Designing a minibinder against a Nitrospiraceae surface-adhesin protein E-like domain

The most distinctive residue at this site was an arginine on one of the target's strands, which met three phenylalanines and an aspartate of the starting binder. The target was a surface-adhesin protein E-like domain-containing protein from Nitrospiraceae, and the binder a helical minibinder of 69 residues. All structures and outcomes here were computed predictions, and none was checked by experiment.

Target sequence: MTDRWNYMTRALLITLLMLNSGPAYAEWMSLGSSESGTTVYADPATMRHEGDLVKMLVLFDFKSKQTKADISYLSAQAQMEYDCAEQRYEGHAVLYFSGNMGNGPLLDRSSGKGRWLRISPGSLDHDLWKLACGKK

Starting binder: DLPALFDEFARLRQELLREGISEDDSRRAFERLDRVFREISRRASKGEIVSAYTSAFFEAFERYERAQQ

A model of the two together, with the target as the first chain:
Amino acid sequence: MTDRWNYMTRALLITLLMLNSGPAYAEWMSLGSSESGTTVYADPATMRHEGDLVKMLVLFDFKSKQTKADISYLSAQAQMEYDCAEQRYEGHAVLYFSGNMGNGPLLDRSSGKGRWLRISPGSLDHDLWKLACGKK
Amino acid sequence: DLPALFDEFARLRQELLREGISEDDSRRAFERLDRVFREISRRASKGEIVSAYTSAFFEAFERYERAQQ
Repeated sequence: MTDRWNYMTRALLITLLMLNSGPAYAEWMSLGSSESGTTVYADPATMRHEGDLVKMLVLFDFKSKQTKADISYLSAQAQMEYDCAEQRYEGHAVLYFSGNMGNGPLLDRSSGKGRWLRISPGSLDHDLWKLACGKK
Repeated sequence: DLPALFDEFARLRQELLREGISEDDSRRAFERLDRVFREISRRASKGEIVSAYTSAFFEAFERYERAQQ
């Protein structure tokens, strides 16, 4: 219930901001939280289609500091790719930020060849896939 | 200043997207772009870095990676 209400509120804010200024504002759509308290966001405006593949920016916002090597971060933004034909996804690159919601200094960047992972029914990854692929 | 950093970001992105850019030019442009993006990230107030700039950075990074193959 809260997530659907937040989605409608964010959609109204995005529309209003587009009317008043440039494209620099408020594009994050909340997809919900995991059991660990991580909140997942997507920005549909960043979607790029290539055949059955869709790339989209996803943000992971953490309740508590996460550790990677010798840095501590509170959010990460990832370029995700979704396969609309085979219900699978792949992460390409990730930016790690010191603050929540992509705020604060960029602490690290990882680049790697991910592997295609199958989407679990009912997961947040499934919700992201539906968004990217225009389902439901 | 922050507006100048955004202008430099845009310039370097255009350089990286140029058809036929050499491996060395691509590397130099990306190294500068990376530093500019980090400085923007450090200086920007909450909400000033938007997903469009992050998405543009990822596109430039993908182009740089291809140029290094």

That arginine was target R109. Binder F30, F57 and F61 lay against it, and binder D34 paired with its charge. The binder's helix 2 also ran along the target loop at P105 and L106, while helix 3 crossed the strands carrying target L57, A93 and L95. Each trial made one or more swaps in the parent sequence, meaning the best binder so far, and was compared with it.

1. If S41T is tested, it should come out behind the parent sequence. Binder S41, in helix 2, rested against target P105 and L106 and hydrogen-bonded to the L106 backbone. Threonine kept the hydroxyl and added a methyl, yet the variant could not be placed reliably on the target. The branch may have fitted poorly as this parent sat against the loop, and the swap was dropped.

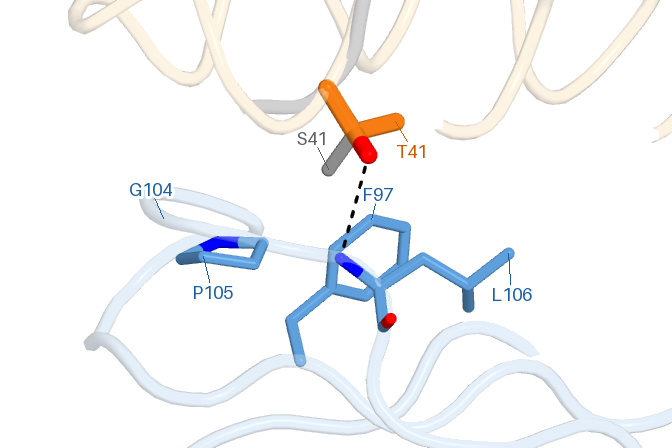
S41T beside target F97, P105 and L106, with the old side chain in gray, the new one in orange and target residues in blue. These views use one predicted model apiece and draw its polar contacts as dashes; some don't hold up in repeat predictions, and the text doesn't count them.

2. Re: V50Q on this binder, the prediction was tighter binding. Binder V50, early in helix 3, had touched target A24 and Y25, whereas the glutamine found no lasting partner, so the contacts did not explain the gain. Glutamine generally suits a helix and a water-exposed position better than valine, which may have helped. V50Q was carried forward.

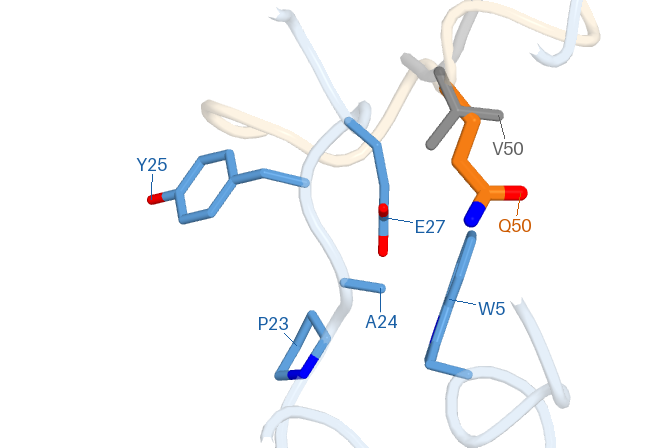
V50Q near target P23, A24, Y25 and E27.

3. Note on F58S: predicted binding went down sharply. Binder F58, in helix 3, had lain across target L57, Q77, A78, Q79, A93, V94 and L95. With serine there, no dependable binding mode emerged. A small polar side chain probably could not cover the broad, largely nonpolar patch under the ring, and F58 stayed.

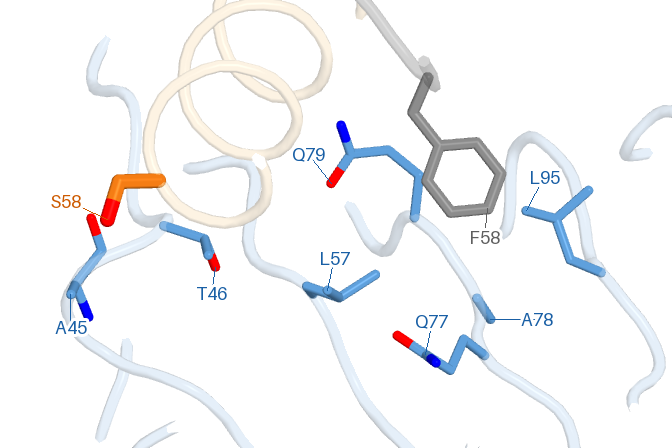
F58S overlaid on the parent's pose, with target L57, Q77, A78, Q79 and L95.

4. Following S41T, now on the parent sequence carrying Q50, the binder was predicted to bind more strongly. Like serine, the threonine touched target P105 and L106 and hydrogen-bonded to the L106 backbone, though the binder shifted on the target. The same swap had lost in trial 1, so its value evidently depended on the background, perhaps because Q50 allowed a seating with room for the methyl. S41T was kept.

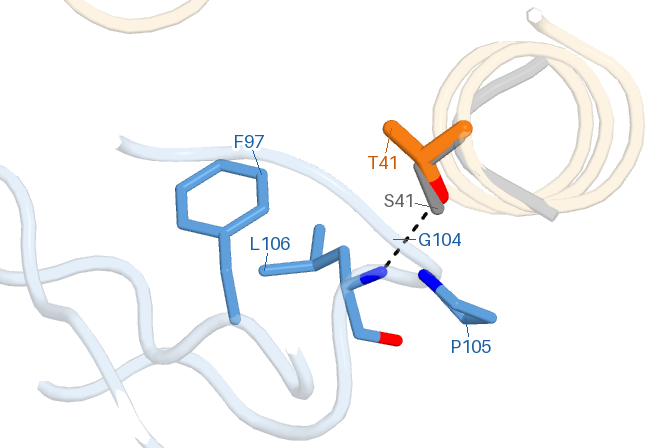
S41T with target F97, G104, P105 and L106.

5. If A56L is tested, it should fall behind the parent sequence. Neither residue at this helix 3 position held a contact with the target. The binder moved, and its R66 left the vicinity of target K55, but separating like charges would ordinarily help, so the contacts gave no explanation. A56 was retained.

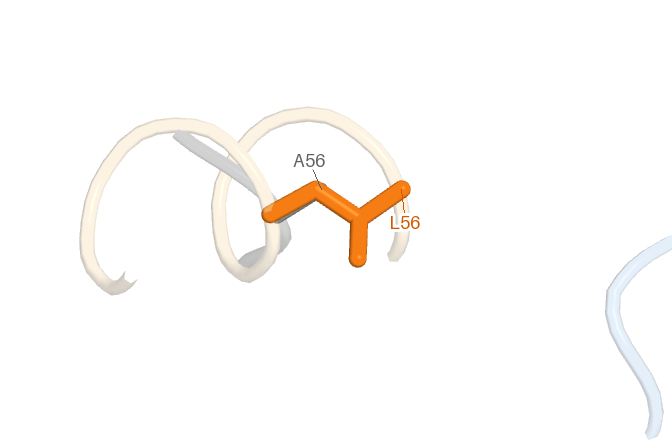
A56L, with no target residue near enough to draw.

6. Re: D7R, the binder was expected to hold the target far more loosely. Binder D7 sat in helix 1, off the interface, yet the variant's placement became uncertain. With no direct contact to blame, one possibility was that reversing the charge disturbed the helical bundle or its overall electrostatics. The swap was discarded.

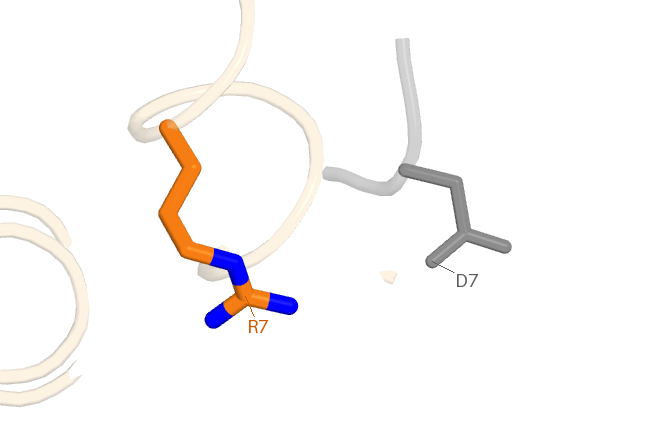
D7R overlaid on the parent's pose, with no target residue in drawing range.

7. Note on D34V+F37T+E65A: modelled binding dropped steeply. In the parent sequence, D34 formed a salt bridge with target R109, F37 leaned on target L106, and E65 hydrogen-bonded to target S111. The swaps removed both carboxylates and the ring, and no convincing complex remained. This trial could not divide the blame among them, and none was kept.

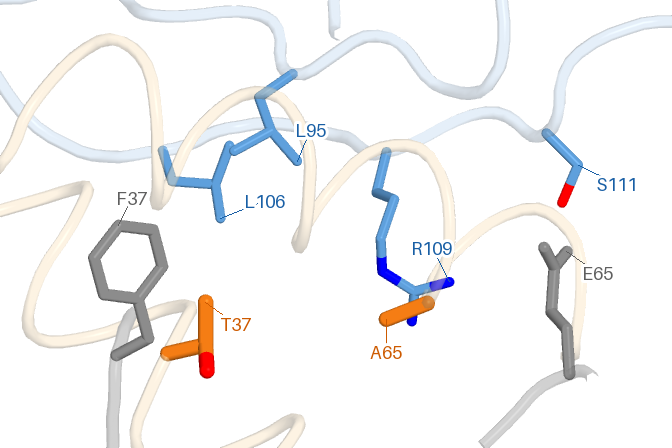
F37T and E65A overlaid on the parent's pose, with target L95, L106, R109 and S111.

8. Following R38N+Q50Y+F57W, the binder was predicted to bind much more weakly. Binder R38 had lain against target L106, close to the like charge of R109. Binder Q50 by now touched target Y25, and binder F57 met target L95 and R109. The variant had no trustworthy placement. The larger rings may have crowded the interface, but no swap was isolated, and all were dropped.

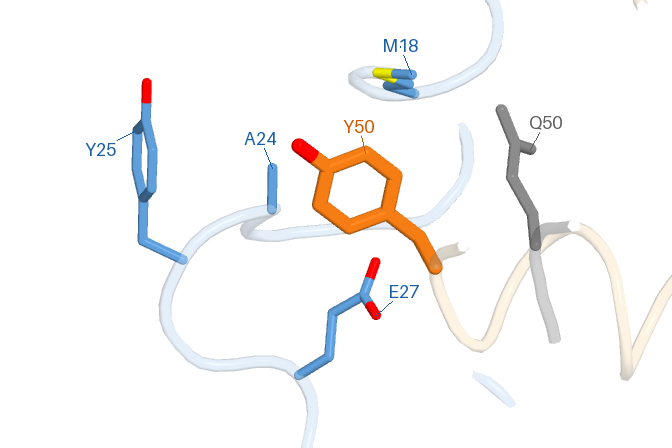
Q50Y near target M18, A24, Y25 and E27.

9. If K46L+Q50M+F61E is tested, it should finish far behind the parent sequence. Binder K46, in the loop before helix 3, had touched target N103, binder Q50 had met target Y25, and binder F61 had covered target A93 and R109. The variant did not settle into a clear binding mode. Putting a charge where a ring had been was a plausible cost, though inseparable from the other swaps. The parent stood.

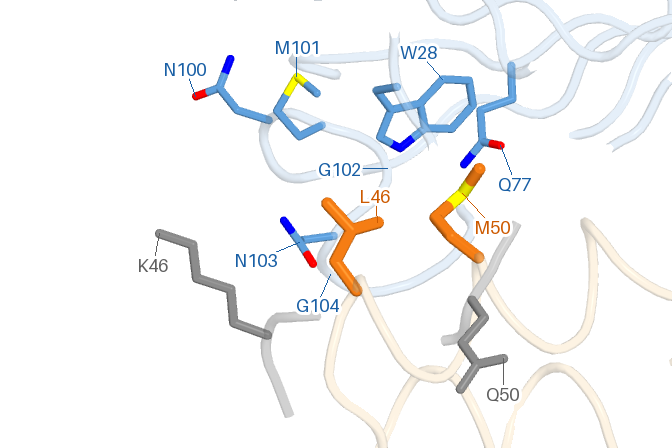
Q50M and K46L overlaid on the parent's pose, with target W28, Q77 and N100 through G104.

10. Re: E65S on this binder, the prediction was much looser binding. Binder E65, late in helix 3, had hydrogen-bonded to target S111, and with serine the complex became doubtful. Serine can also form hydrogen bonds, so glutamate's reach or negative charge was probably what mattered. E65 stayed.

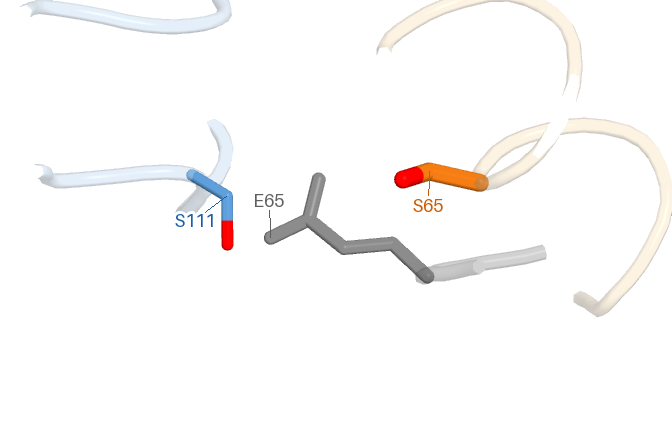
E65S beside target S111.

11. Note on R42W: computed binding fell a long way. Binder R42, in helix 2, only grazed target P105. Tryptophan made fuller contact with that proline, but the binder shifted and its T54 lost contact with target Q77. The local gain seemingly came at the expense of the wider fit, and the swap was rejected.

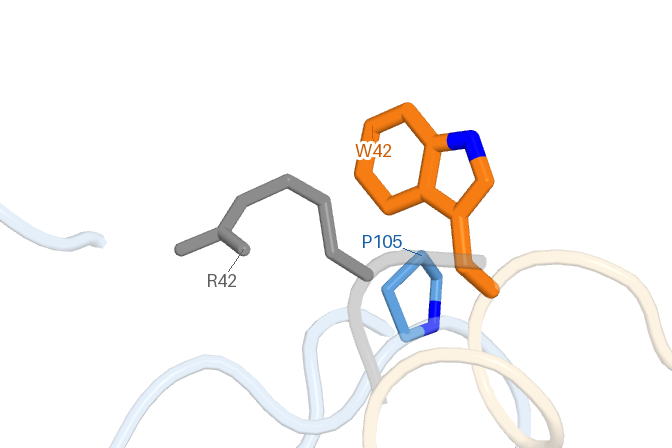
R42W beside target P105.

12. Following E62F, the binder was expected to bind far more weakly. Binder E62, in helix 3, had formed a salt bridge with target K55, and the variant could not be positioned with any certainty. A neutral ring likely left that lysine without its countercharge. E62 was retained.

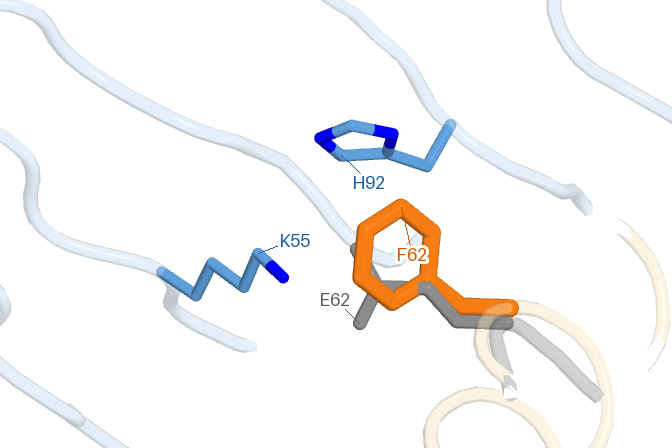
E62F overlaid on the parent's pose, with target K55 and H92.

13. If F37M is tested, it should trail the parent sequence by a wide margin. Binder F37, in helix 2, had rested on target L106. Methionine was also hydrophobic, yet gave no reliable complex, which suggested that the position needed the flat, rigid shape of a ring. F37 stayed.

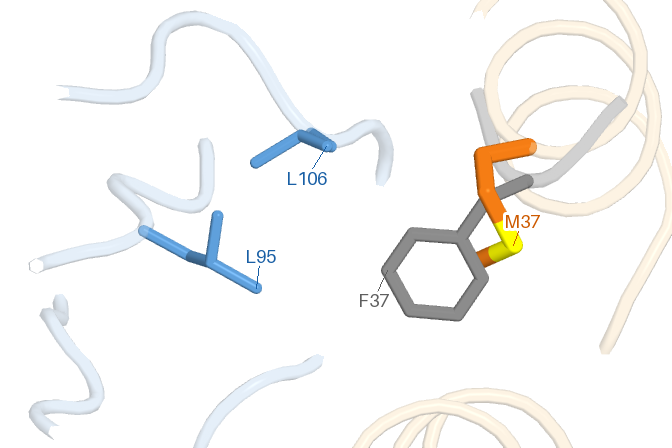
F37M overlaid on the parent's pose, with target L95 and L106.

14. Re: R42D, modelled binding was far looser, and the swap was dropped. The light touch of binder R42 on target P105 hardly explained why the variant lacked a clear placement. Tryptophan and aspartate both removed a positive charge and both favor helices less than arginine, so R42 may have been supporting the binder's own structure.

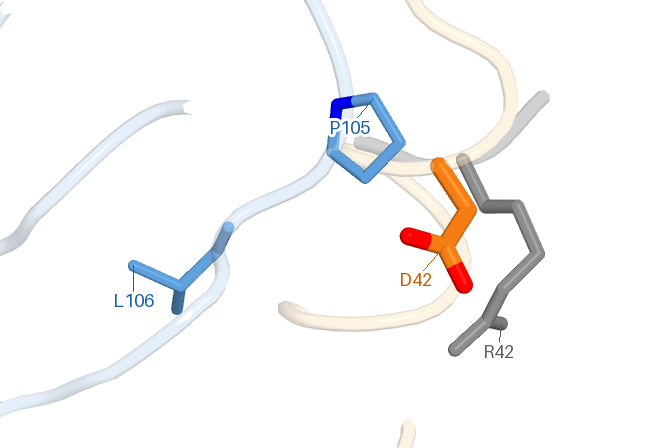
R42D overlaid on the parent's pose, with target P105 and L106.

15. Note on F61W: predicted binding went up. Binder F61, in helix 3, had contacted target A93 and R109. Tryptophan kept both and also reached target L95, S110 and S111. The larger ring probably covered the strands more fully while offering an electron-rich face, a good partner for arginine. F61W joined the parent sequence.

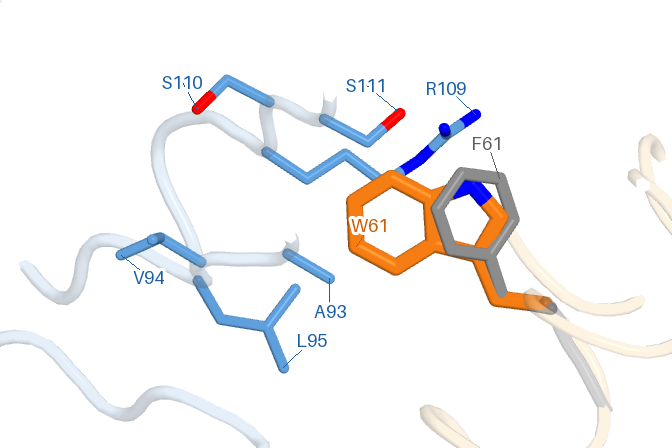
F61W with the old binder overlaid on the new pose, among target A93, L95, R109, S110 and S111.

16. Following F57H+F58P+E59D, the binder was computed to bind much more weakly. Binder F57 had met target L95 and R109, binder F58 had filled the patch around target L57 and L95, and binder E59 had formed a salt bridge with target R48. No credible complex survived. Proline in the middle of helix 3 was an obvious suspect, but the more polar histidine and shorter aspartate could have contributed. None was kept.

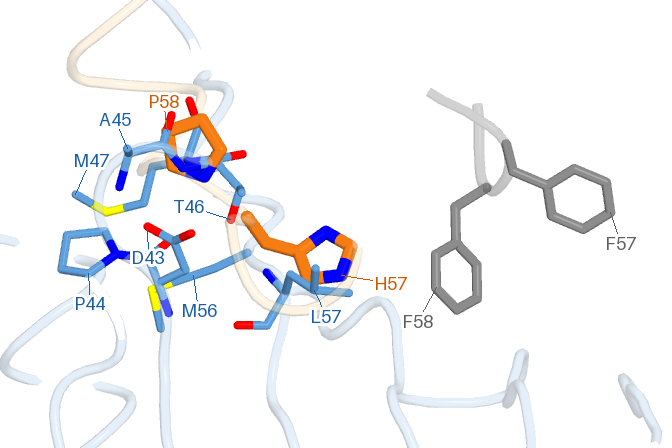
F58P and F57H overlaid on the parent's pose, with target D43 through M47, M56 and L57.

17. If R38Y is tested, it should come out behind the parent sequence. Tyrosine preserved this helix 2 position's contact with target L106 and removed a positive charge near target R109, while binder F37 gained contact with target L95. These changes looked favorable, so they did not account for the loss. R38 stayed.

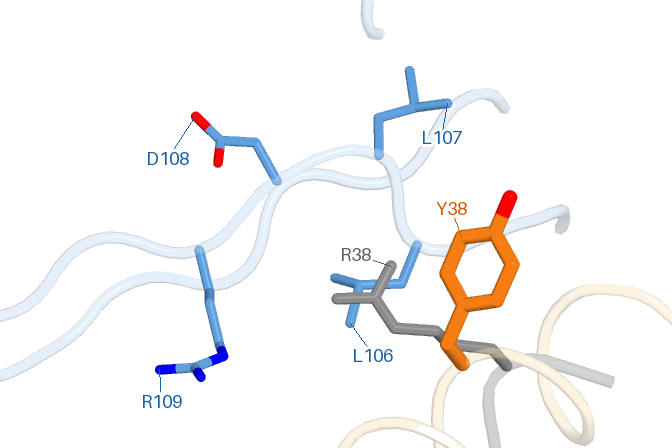
R38Y beside target L106, L107, D108 and R109.

18. Re: W61A on this binder, the prediction was a far looser hold. Alanine kept none of the tryptophan's contacts with target A93, L95 and R109 through S111. The binder shifted, bringing its F37 to target L95, its T41 to target F97 and its T54 into a hydrogen bond with target Q77. These gains apparently could not replace the large ring, and W61 was retained.

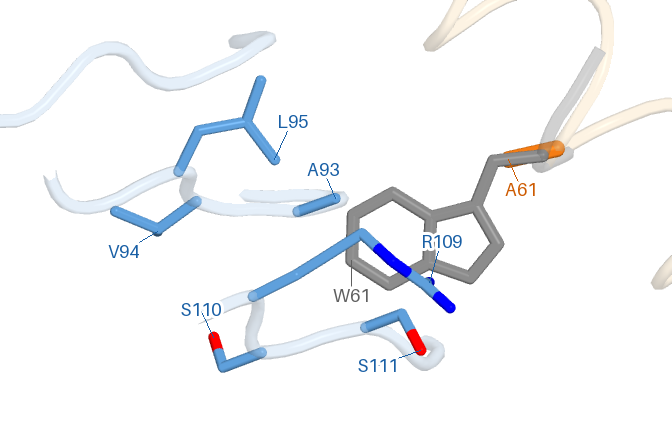
W61A with target A93, L95, R109, S110 and S111.

19. Note on D34E+K46N+S55R: predicted binding rose, and all three swaps were kept. Binder E34 preserved the salt bridge to target R109 and also lay against it, while binder N46 gave up the lysine's contact with target N103. In helix 3, S55 had touched only target T46, whereas R55 also met target A24, hydrogen-bonded to the P23 backbone and formed a salt bridge with D43. As the binder resettled, its F37 reached target F97, its E48 met target Y25, and its R38 bonded to the backbone of target L106, away from R109. Binder G47 lost its hydrogen bond to target N103, and binder S51 left target W28. The longer charged side chains may have reached their partners better, but no single swap could be credited.

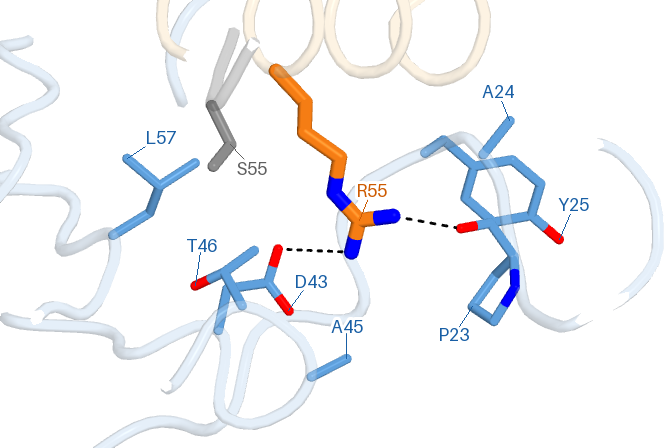
S55R with target P23, A24, Y25, D43 and T46.

The best design came from trial 19 and carried D34E+S41T+K46N+V50Q+S55R+F61W. It was predicted to bind far better than the starting binder, and its interface was modelled with confidence.

Final binder: DLPALFDEFARLRQELLREGISEDDSRRAFERLERVFREITRRASNGEIQSAYTRAFFEAWERYERAQQ

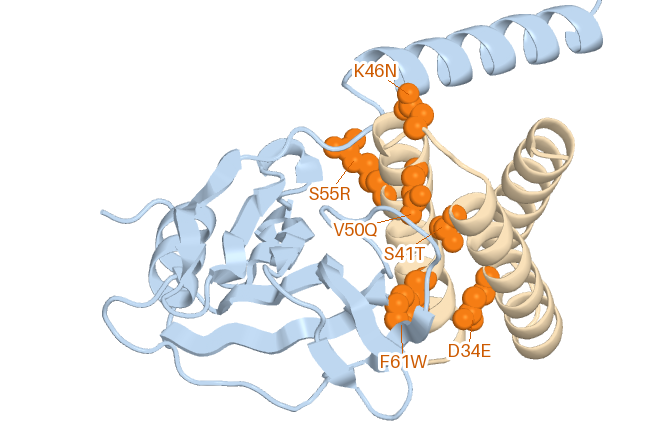
The whole final complex, with the target in pale blue, the binder in pale orange and side chains that differ from the start as orange spheres.

Above all, the predictions favored aromatic binder residues over the target's strands and neighboring loop: F58 on the patch around target L57 and L95, W61 against target A93 and R109, and F37 on target L106. Single swaps supported each. Binder F30 and F57 added to that face but were never varied alone.

Around those rings, the predictions favored long acidic side chains, with binder E62 facing target K55 and R48, and E65 retained even though its bond to target S111 was absent from the final model. Binder E34 opposite target R109 and binder R55 opposite target D43 were favored as part of a set with N46. Binder T41 suited the backbone of target L106 once Q50 was present, and that glutamine ended up bonding to the backbone of target G102 and G104.

The predictions argued against replacing the binder's main rings with small or flexible side chains, removing its acids at 62 and 65, or giving up R38 and R42 for the residues tried. They also disfavored D7R and A56L, so even binder positions that did not touch the target were not free to change.